The target was a DUF1330 domain-containing protein, possibly represented here by just one of its domains. Its binding site paired a helical face with a neighbouring strand, and the binder was a 121-residue nanobody.

Target sequence: MTAKIPEEGIEKFNEYESHVLPLLHEHGAKMERRLQSPDRLIEIHIIWFPSSQSFENYCTDPRRNEHIYLLVESGAEIELRVMKDLK

Starting nanobody: QVQLVESGGGLVQAGGSLRLSCAASGYTDSITFMGWFRQAPGKEREGVAAMFVKDGETLYADSVKGRFTISRDKGKNTVYLQMDSLKPEDTATYYCAALTSDGGSILRAHWGQGTQVTVSS

A model of the two together, with the target as the first chain:
């Protein structure tokens, strides 16, 4: 996941993350890396999921819907890429 | 791109009703969320009502529950906000917003220009 966040939206985006990121472990997922640019306007997350179904279940988890206003108000643009681990 | 056009705002007396419309055009197949936000002078913009396109789930701010109803026209990418029992505190510019997901790869918000709602006592 890559997020581009306007400066005025950083606080709302952080609040959104505080509600939705804890749900990852309930889907068997693991945050392997959480990276932020020096200006705080870009975040990169490398997240492992045990299956594609687990990823879809996290993405559609209705508990995430309760916080949608924070994401929309933040103005963040979120890009998701499915990757293979090259050992 | 997606364009959002709001309509239906105006001046109404307390206790009255208004119905707002938000029509989406452009590449609308990727819309996953449509919702209403409002901003009163000197206040932060706040979420009012939302609809998730996939399952039709709705979400309301506590201040409007039981008074406002969001609905959608199935044949069109149009959402409505029925506002009943209006109060002077509901006076604000009302904005429509949509989230788009381009094949699940990019999630982006789109905003309308806003429509004024004024509730007089």
């Amino acid at each position: 996941m890559t997020a581009k966040i306007p400066e005025e939206g950083i606080e709302k985006f952080n609040e959104y993350e505080s509600h939705v990121l804890p749900l990852l472990h309930e889907h068997g997922a693991k945050m392997e890396r959480r990276l932020q640019s020096p200006d705080r306007l870009i975040e990169i997350h490398i997240i492992w999921f045990p299956s594609s179904q687990s990823f879809e279940n996290y993405c559609t988890d209705p508990r995430r819907n309760e916080h949608i206003y924070l994401l929309v108000e933040s103005g963040a643009e979120i890009e998701l890429r499915v990757m293979k681990d090259l050992k | 791109q997606v364009q959002l056009v709001e309509s239906g705002g105006g001046l109404v007396q307390a206790g009255g009703s208004l119905r707002l419309s938000c029509a989406a055009s452009g590449y609308t197949d990727s819309i996953t969320f449509m919702g209403w936000f409002r901003q009163a002078p000197g206040k932060e913009r706040e979420g009012v009502a939302a609809m998730f396109v996939k399952d039709g789930e709705t979400l309301y701010a506590d201040s409007v529950k039981g008074r406002f109803t969001i609905s959608r026209d199935k044949g069109k990418n149009t959402v409505y906000l029925q506002m009943d029992s209006l109060k002077p505190e509901d006076t604000a510019t009302y904005y429509c917003a949509a989230l788009t997901s381009d094949g699940g790869s990019i999630l982006r918000a789109h905003w309308g220009q806003g429509t004024q709602v004024t509730v007089s006592s």

Residues are numbered sequentially along each chain, not by an antibody scheme. The target's helical face, including N65, I68, Y69, V72 and E73, met the nanobody's framework and all three CDR loops, while target strand E77 to L80 paired with CDR3. All structures and binding effects below came from computation rather than experiment.

## Round 1: F33V + G104S + S105N

When introduced into the starting nanobody, F33V + G104S + S105N had essentially no predicted effect on binding. In CDR1, the smaller V33 kept target I68 but lost V72. In CDR3, S104 only grazed the strand, N105 exchanged a backbone hydrogen bond to target L80 for packing, and L107 gained packing against target I78. Gains and losses may have balanced, and the starting design remained the incumbent.

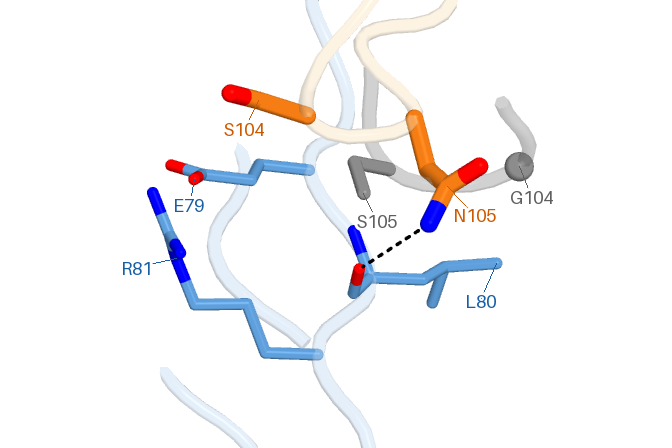
S105N and G104S are shown near target E79, L80 and R81, with old side chains gray, new ones orange and target residues blue. Here and below, any dashes link polar atoms that lie close in one sampled model; some don't hold up in repeat predictions, and the text doesn't count them.

## Round 2: F33W

With F33W, predicted affinity stayed about level with the incumbent's. The larger ring retained target I68 and V72 and also reached Y69, but binder L59 lost contact with target E66, possibly offsetting the gain. The mutation was not kept.

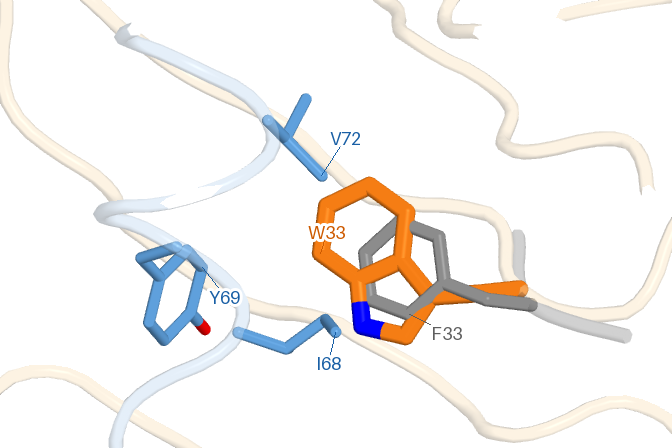
F33W is shown beside target I68, Y69 and V72.

## Round 3: L59P

What L59P did was sharply reduce predicted binding. In CDR2, leucine had rested against target E66 and Y69, with its backbone hydrogen-bonded to Y69. The mutant could not be placed reliably and was discarded. Proline lacks an amide hydrogen and restricts the backbone, which may have disrupted this arrangement.

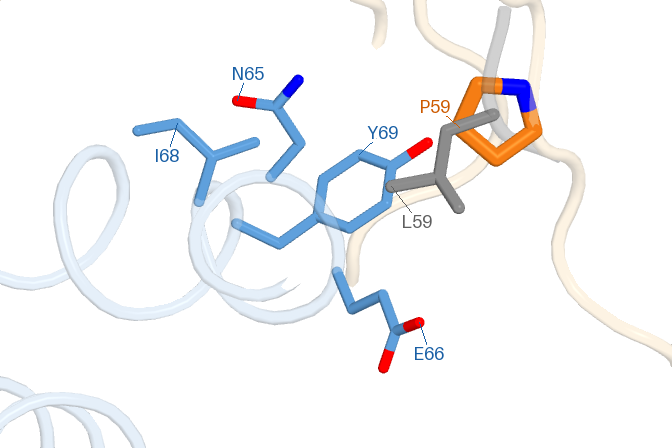
L59P is shown with target N65, E66, I68 and Y69.

## Round 4: A109P

A109P made predicted binding stronger. This CDR3 alanine had only brushed target V72, whereas proline settled against G75, in the loop between the target's helix and strand. Glycine leaves room for a close approach, and the ring may also have steadied CDR3. This design became the incumbent.

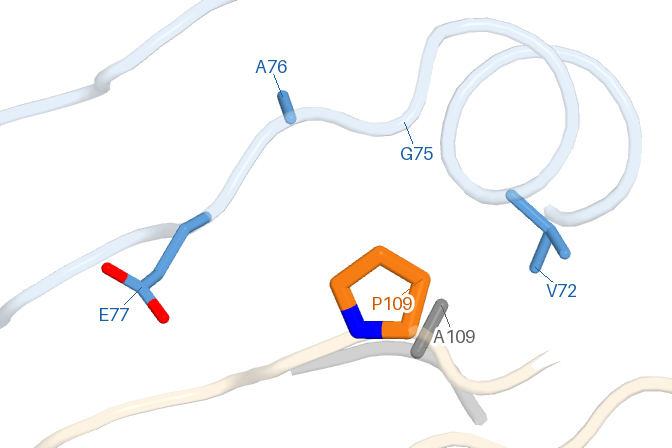
A109P is shown near target V72, G75, A76 and E77.

## Round 5: F52Y

When F52Y was examined, modelled binding was greatly diminished. The CDR2 ring still lay against target N65 and I68, and it added a hydrogen bond to the N65 backbone, so the contacts did not explain the loss. One possibility is that stripping water from the hydroxyl cost more than the bond returned. The incumbent stood.

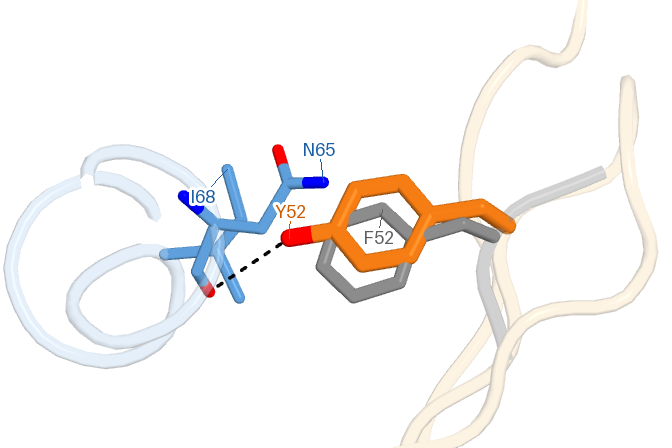
F52Y is shown beside target N65 and I68.

## Round 6: L59P

After L59P, now in the design carrying P109, the interface was predicted to be less stable. Proline gave up leucine's packing and backbone hydrogen bond, scarcely reaching target Y69, and binder A49 lost its own bond to that tyrosine. The mutation was again rejected, suggesting that the network around Y69 mattered.

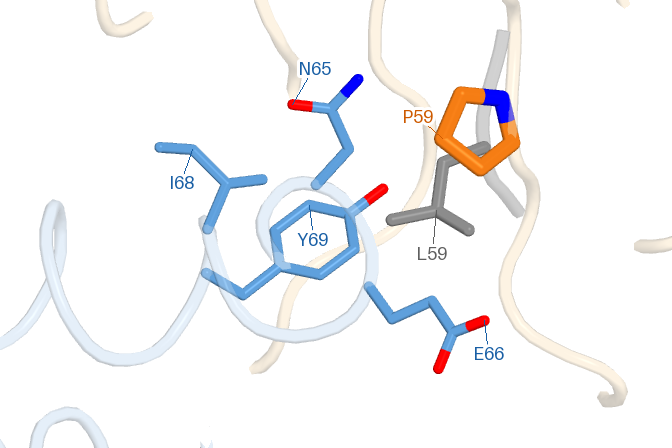
L59P is shown among target N65, E66, I68 and Y69.

## Round 7: F33I + S105I + I106F

Introduced together, F33I + S105I + I106F severely impaired predicted binding. Binder F33 had covered target I68 and V72, S105 had bonded to the L80 backbone, and I106 had lain against E77 and E79. No dependable complex emerged, and with both helix and strand contacts altered, no single mutation could be blamed. None was kept.

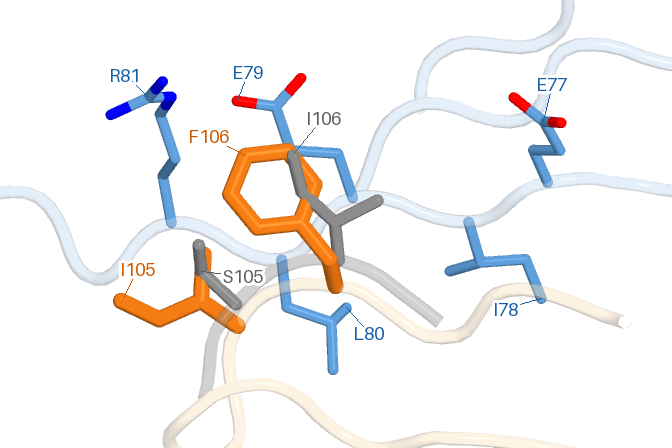
S105I and I106F are shown along target residues E77 to R81.

## Round 8: F52S + L107R

With F52S + L107R, predicted affinity fell far below the incumbent's. Serine removed the ring that had met target N65 and I68, while arginine put a charge where the binder's backbone paired with target I78. Either could have been harmful, but the modelled placement was too uncertain to tell. The pair was dropped.

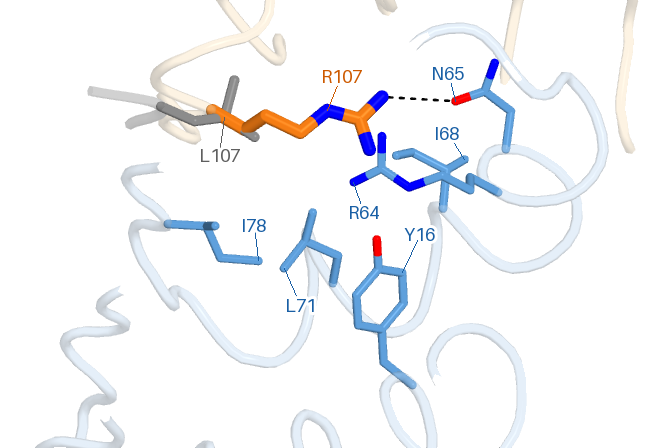
L107R is shown with target Y16, R64, N65, I68, L71 and I78.

## Round 9: F33W + F52M + S105N

The effect of F33W + F52M + S105N was to boost predicted binding. W33 added target Y69 to its contacts with I68 and V72, M52 took over the packing against N65 and I68, and N105 preserved the backbone bond to L80. Binder L107 gained packing with target I78, as did P109 with V72. Meanwhile, binder R45 lost its salt bridge to target E73, L99 left I68, and I106 left E79.

Since F33W alone had been neutral in the starting design, the benefit may have depended on context, perhaps with flexible methionine accommodating the larger ring. All three mutations entered the incumbent.

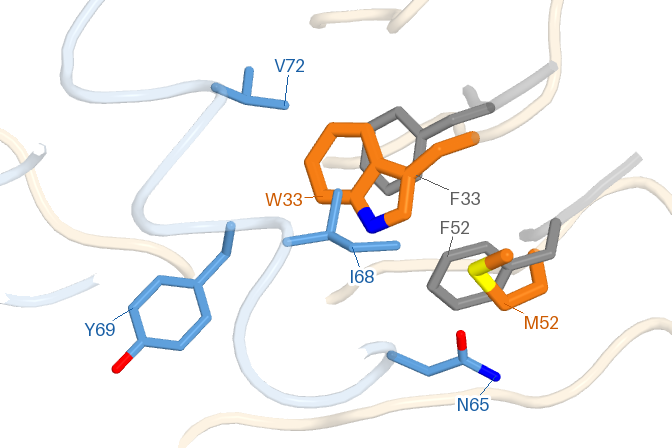
F33W and F52M are shown against target N65, I68, Y69 and V72.

## Round 10: L107F

L107F made predicted binding little different. Phenylalanine kept the backbone bond and packing with target I78 and extended to L80. Extra hydrophobic contact apparently offered little here, and the incumbent retained leucine.

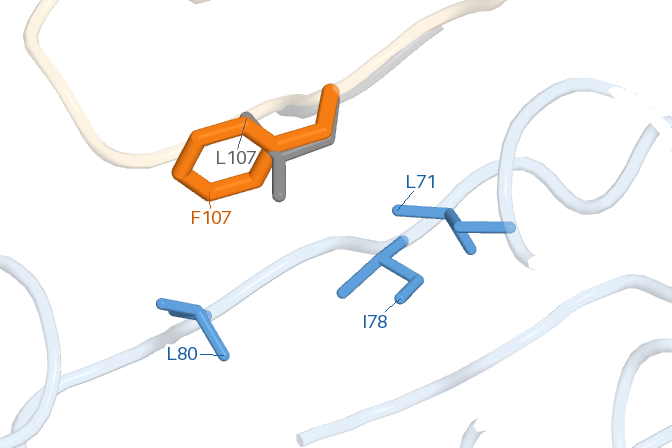
L107F is shown near target L71, I78 and L80.

## Round 11: S101M + L107Q

When S101M + L107Q was examined, computed binding was enhanced. CDR3 position 101 made no persistent target contact before or after. Q107 gave up packing against target I78 but held the backbone bond. Binder R45 recovered its salt bridge to target E73, I106 returned to E79, and N105 added a hydrogen bond to the L80 backbone, although P109 left V72. The benefit may therefore have come indirectly, through a better seated loop. Both mutations were carried forward.

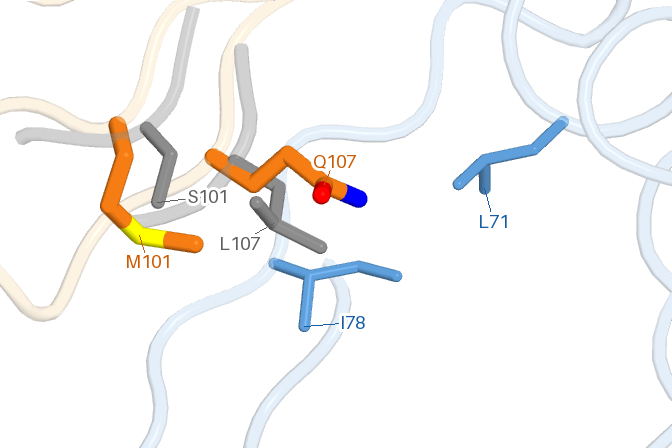
L107Q and S101M are shown with target L71 and I78.

## Round 12: I106T + Q107L + R108P

After I106T + Q107L + R108P, the modelled interface was far less stable. The strand pairing shifted: T106 left target E79, packed against L71 and I78, and took over the I78 backbone bond, leaving L107 skimming A76 and E77. P108 still touched target E77 but lacked arginine's salt bridge. Binder A49 and A50 also lost their bonds to target Y69, suggesting that the disturbance spread to the helix. The incumbent was retained.

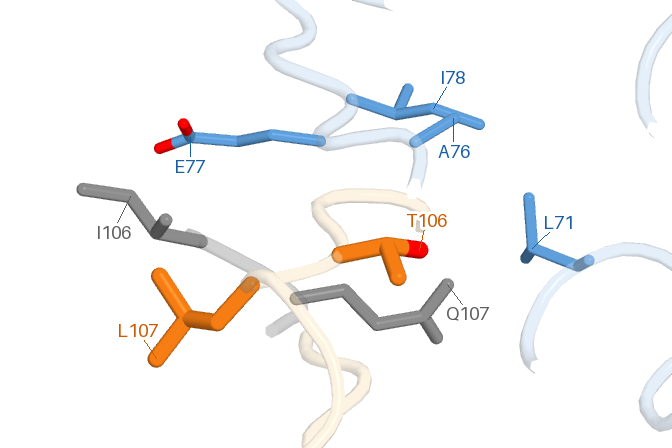
I106T and Q107L are shown near target L71, A76, E77 and I78, with the old binder laid onto the new pose.

## Round 13: M52F + Q107S + P109A

Introduced into the incumbent, M52F + Q107S + P109A impaired predicted binding. F52 kept target N65 and I68, and S107 kept the I78 backbone bond, but A109 met V72 instead of G75. Added packing by binder L99 and I106 did not compensate. Losing the proline favored in round 4 was a plausible cause, though not isolated here, and the set was rejected.

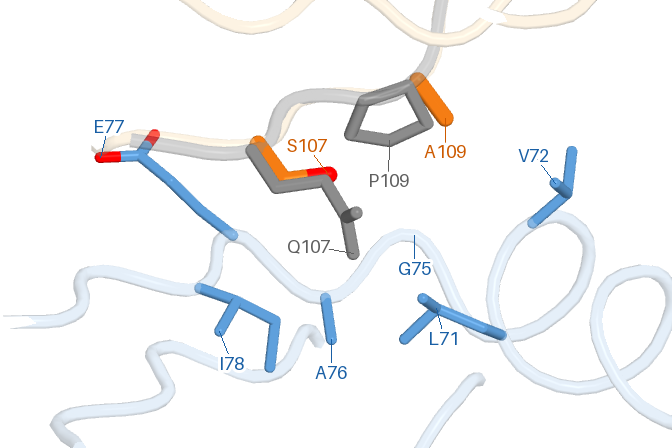
Q107S and P109A are shown with target L71, V72 and G75 to I78.

## Round 14: M52F + N105L

With M52F + N105L, predicted affinity dropped steeply from the incumbent's. F52 met the same target residues as methionine, while binder L59 shifted its packing from target N65 to Y69. L105 maintained backbone pairing with target L80 and reached R81, but its nonpolar side chain could not supply asparagine's additional hydrogen bond. That loss may have contributed, as may the bulkier ring beside W33. Neither mutation was kept.

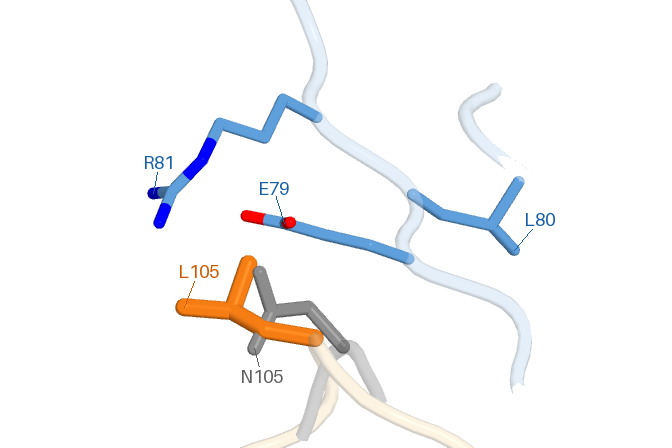
N105L is shown beside target E79, L80 and R81.

## Round 15: R108L + P109N

What R108L + P109N did was greatly reduce predicted binding. L108 lost the salt bridge and most contact with target E77, while N109 traded packing against G75 for a hydrogen bond to the A76 backbone. Binder R45 also parted from target E73, and A49 lost its bond to Y69. The new bond probably could not repay the lost charge pairs, and the incumbent stood.

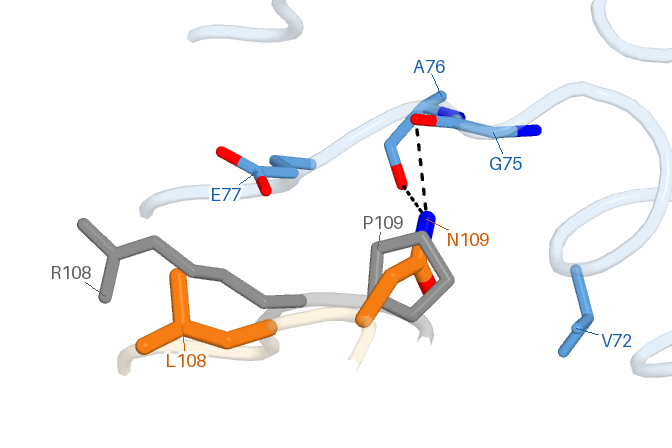
P109N and R108L are shown near target V72, G75, A76 and E77.

## Round 16: W33V + E57D + Q107L

W33V + E57D + Q107L made predicted binding much weaker. Valine held target I68 but no longer reached Y69 or V72, and the shorter D57 in CDR2 lost the hydrogen bond to target N65. L107 preserved the backbone bond to target I78. Reduced coverage of the helix was a likely contributor, despite added packing by binder L59 and L99. The set was discarded.

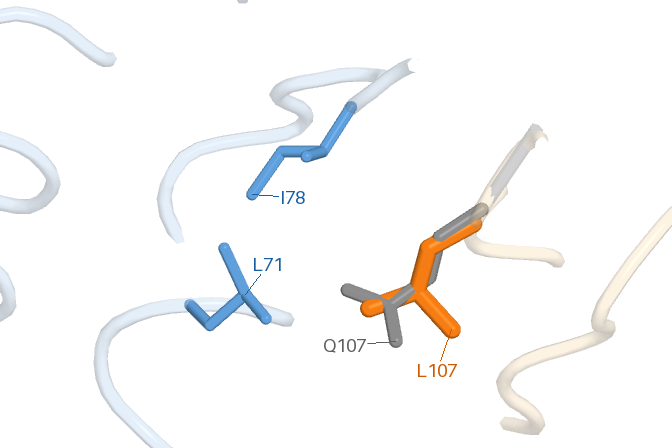
Q107L is shown beside target L71 and I78.

## The resulting design

The best design was that of round 11, carrying F33W + F52M + S101M + S105N + L107Q + A109P. Its predicted binding was far better than that of the starting nanobody, and its interface was modelled with confidence.

Final nanobody: QVQLVESGGGLVQAGGSLRLSCAASGYTDSITWMGWFRQAPGKEREGVAAMMVKDGETLYADSVKGRFTISRDKGKNTVYLQMDSLKPEDTATYYCAALTMDGGNIQRPHWGQGTQVTVSS

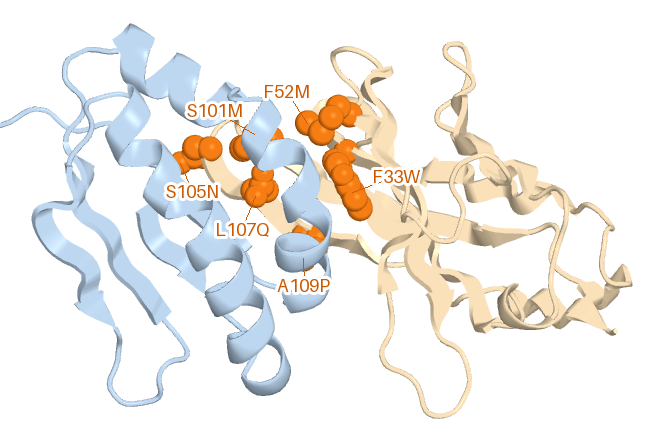
The whole final complex is shown with the target pale blue, the binder pale orange and side chains that differ from the start as orange spheres.

On the target's helix, the predictions favored a nonpolar cover over I68, Y69 and V72: an aromatic residue at binder position 33 and methionine at 52, supported by F37, L99 and W111. The backbones of binder A49, A50 and L59 held target Y69. Polar partners completed the site, with binder E57 meeting target N65, and the never-mutated E44 and R45 pairing with target K12 and E73.

Along the strand, the predictions favored backbone pairing of binder 105 with target L80 and binder 107 with target I78. The preferred CDR3 combined polar amides at 105 and 107, isoleucine at 106 against target E79, arginine at 108 opposite E77, and proline at 109 against G75. The clearest things to avoid were proline at binder position 59 and tyrosine at 52, each unfavorable alone. Combined mutations also argued, less directly, against shortening the side chains over the helix, removing the charge at 108 or shifting the strand pairing.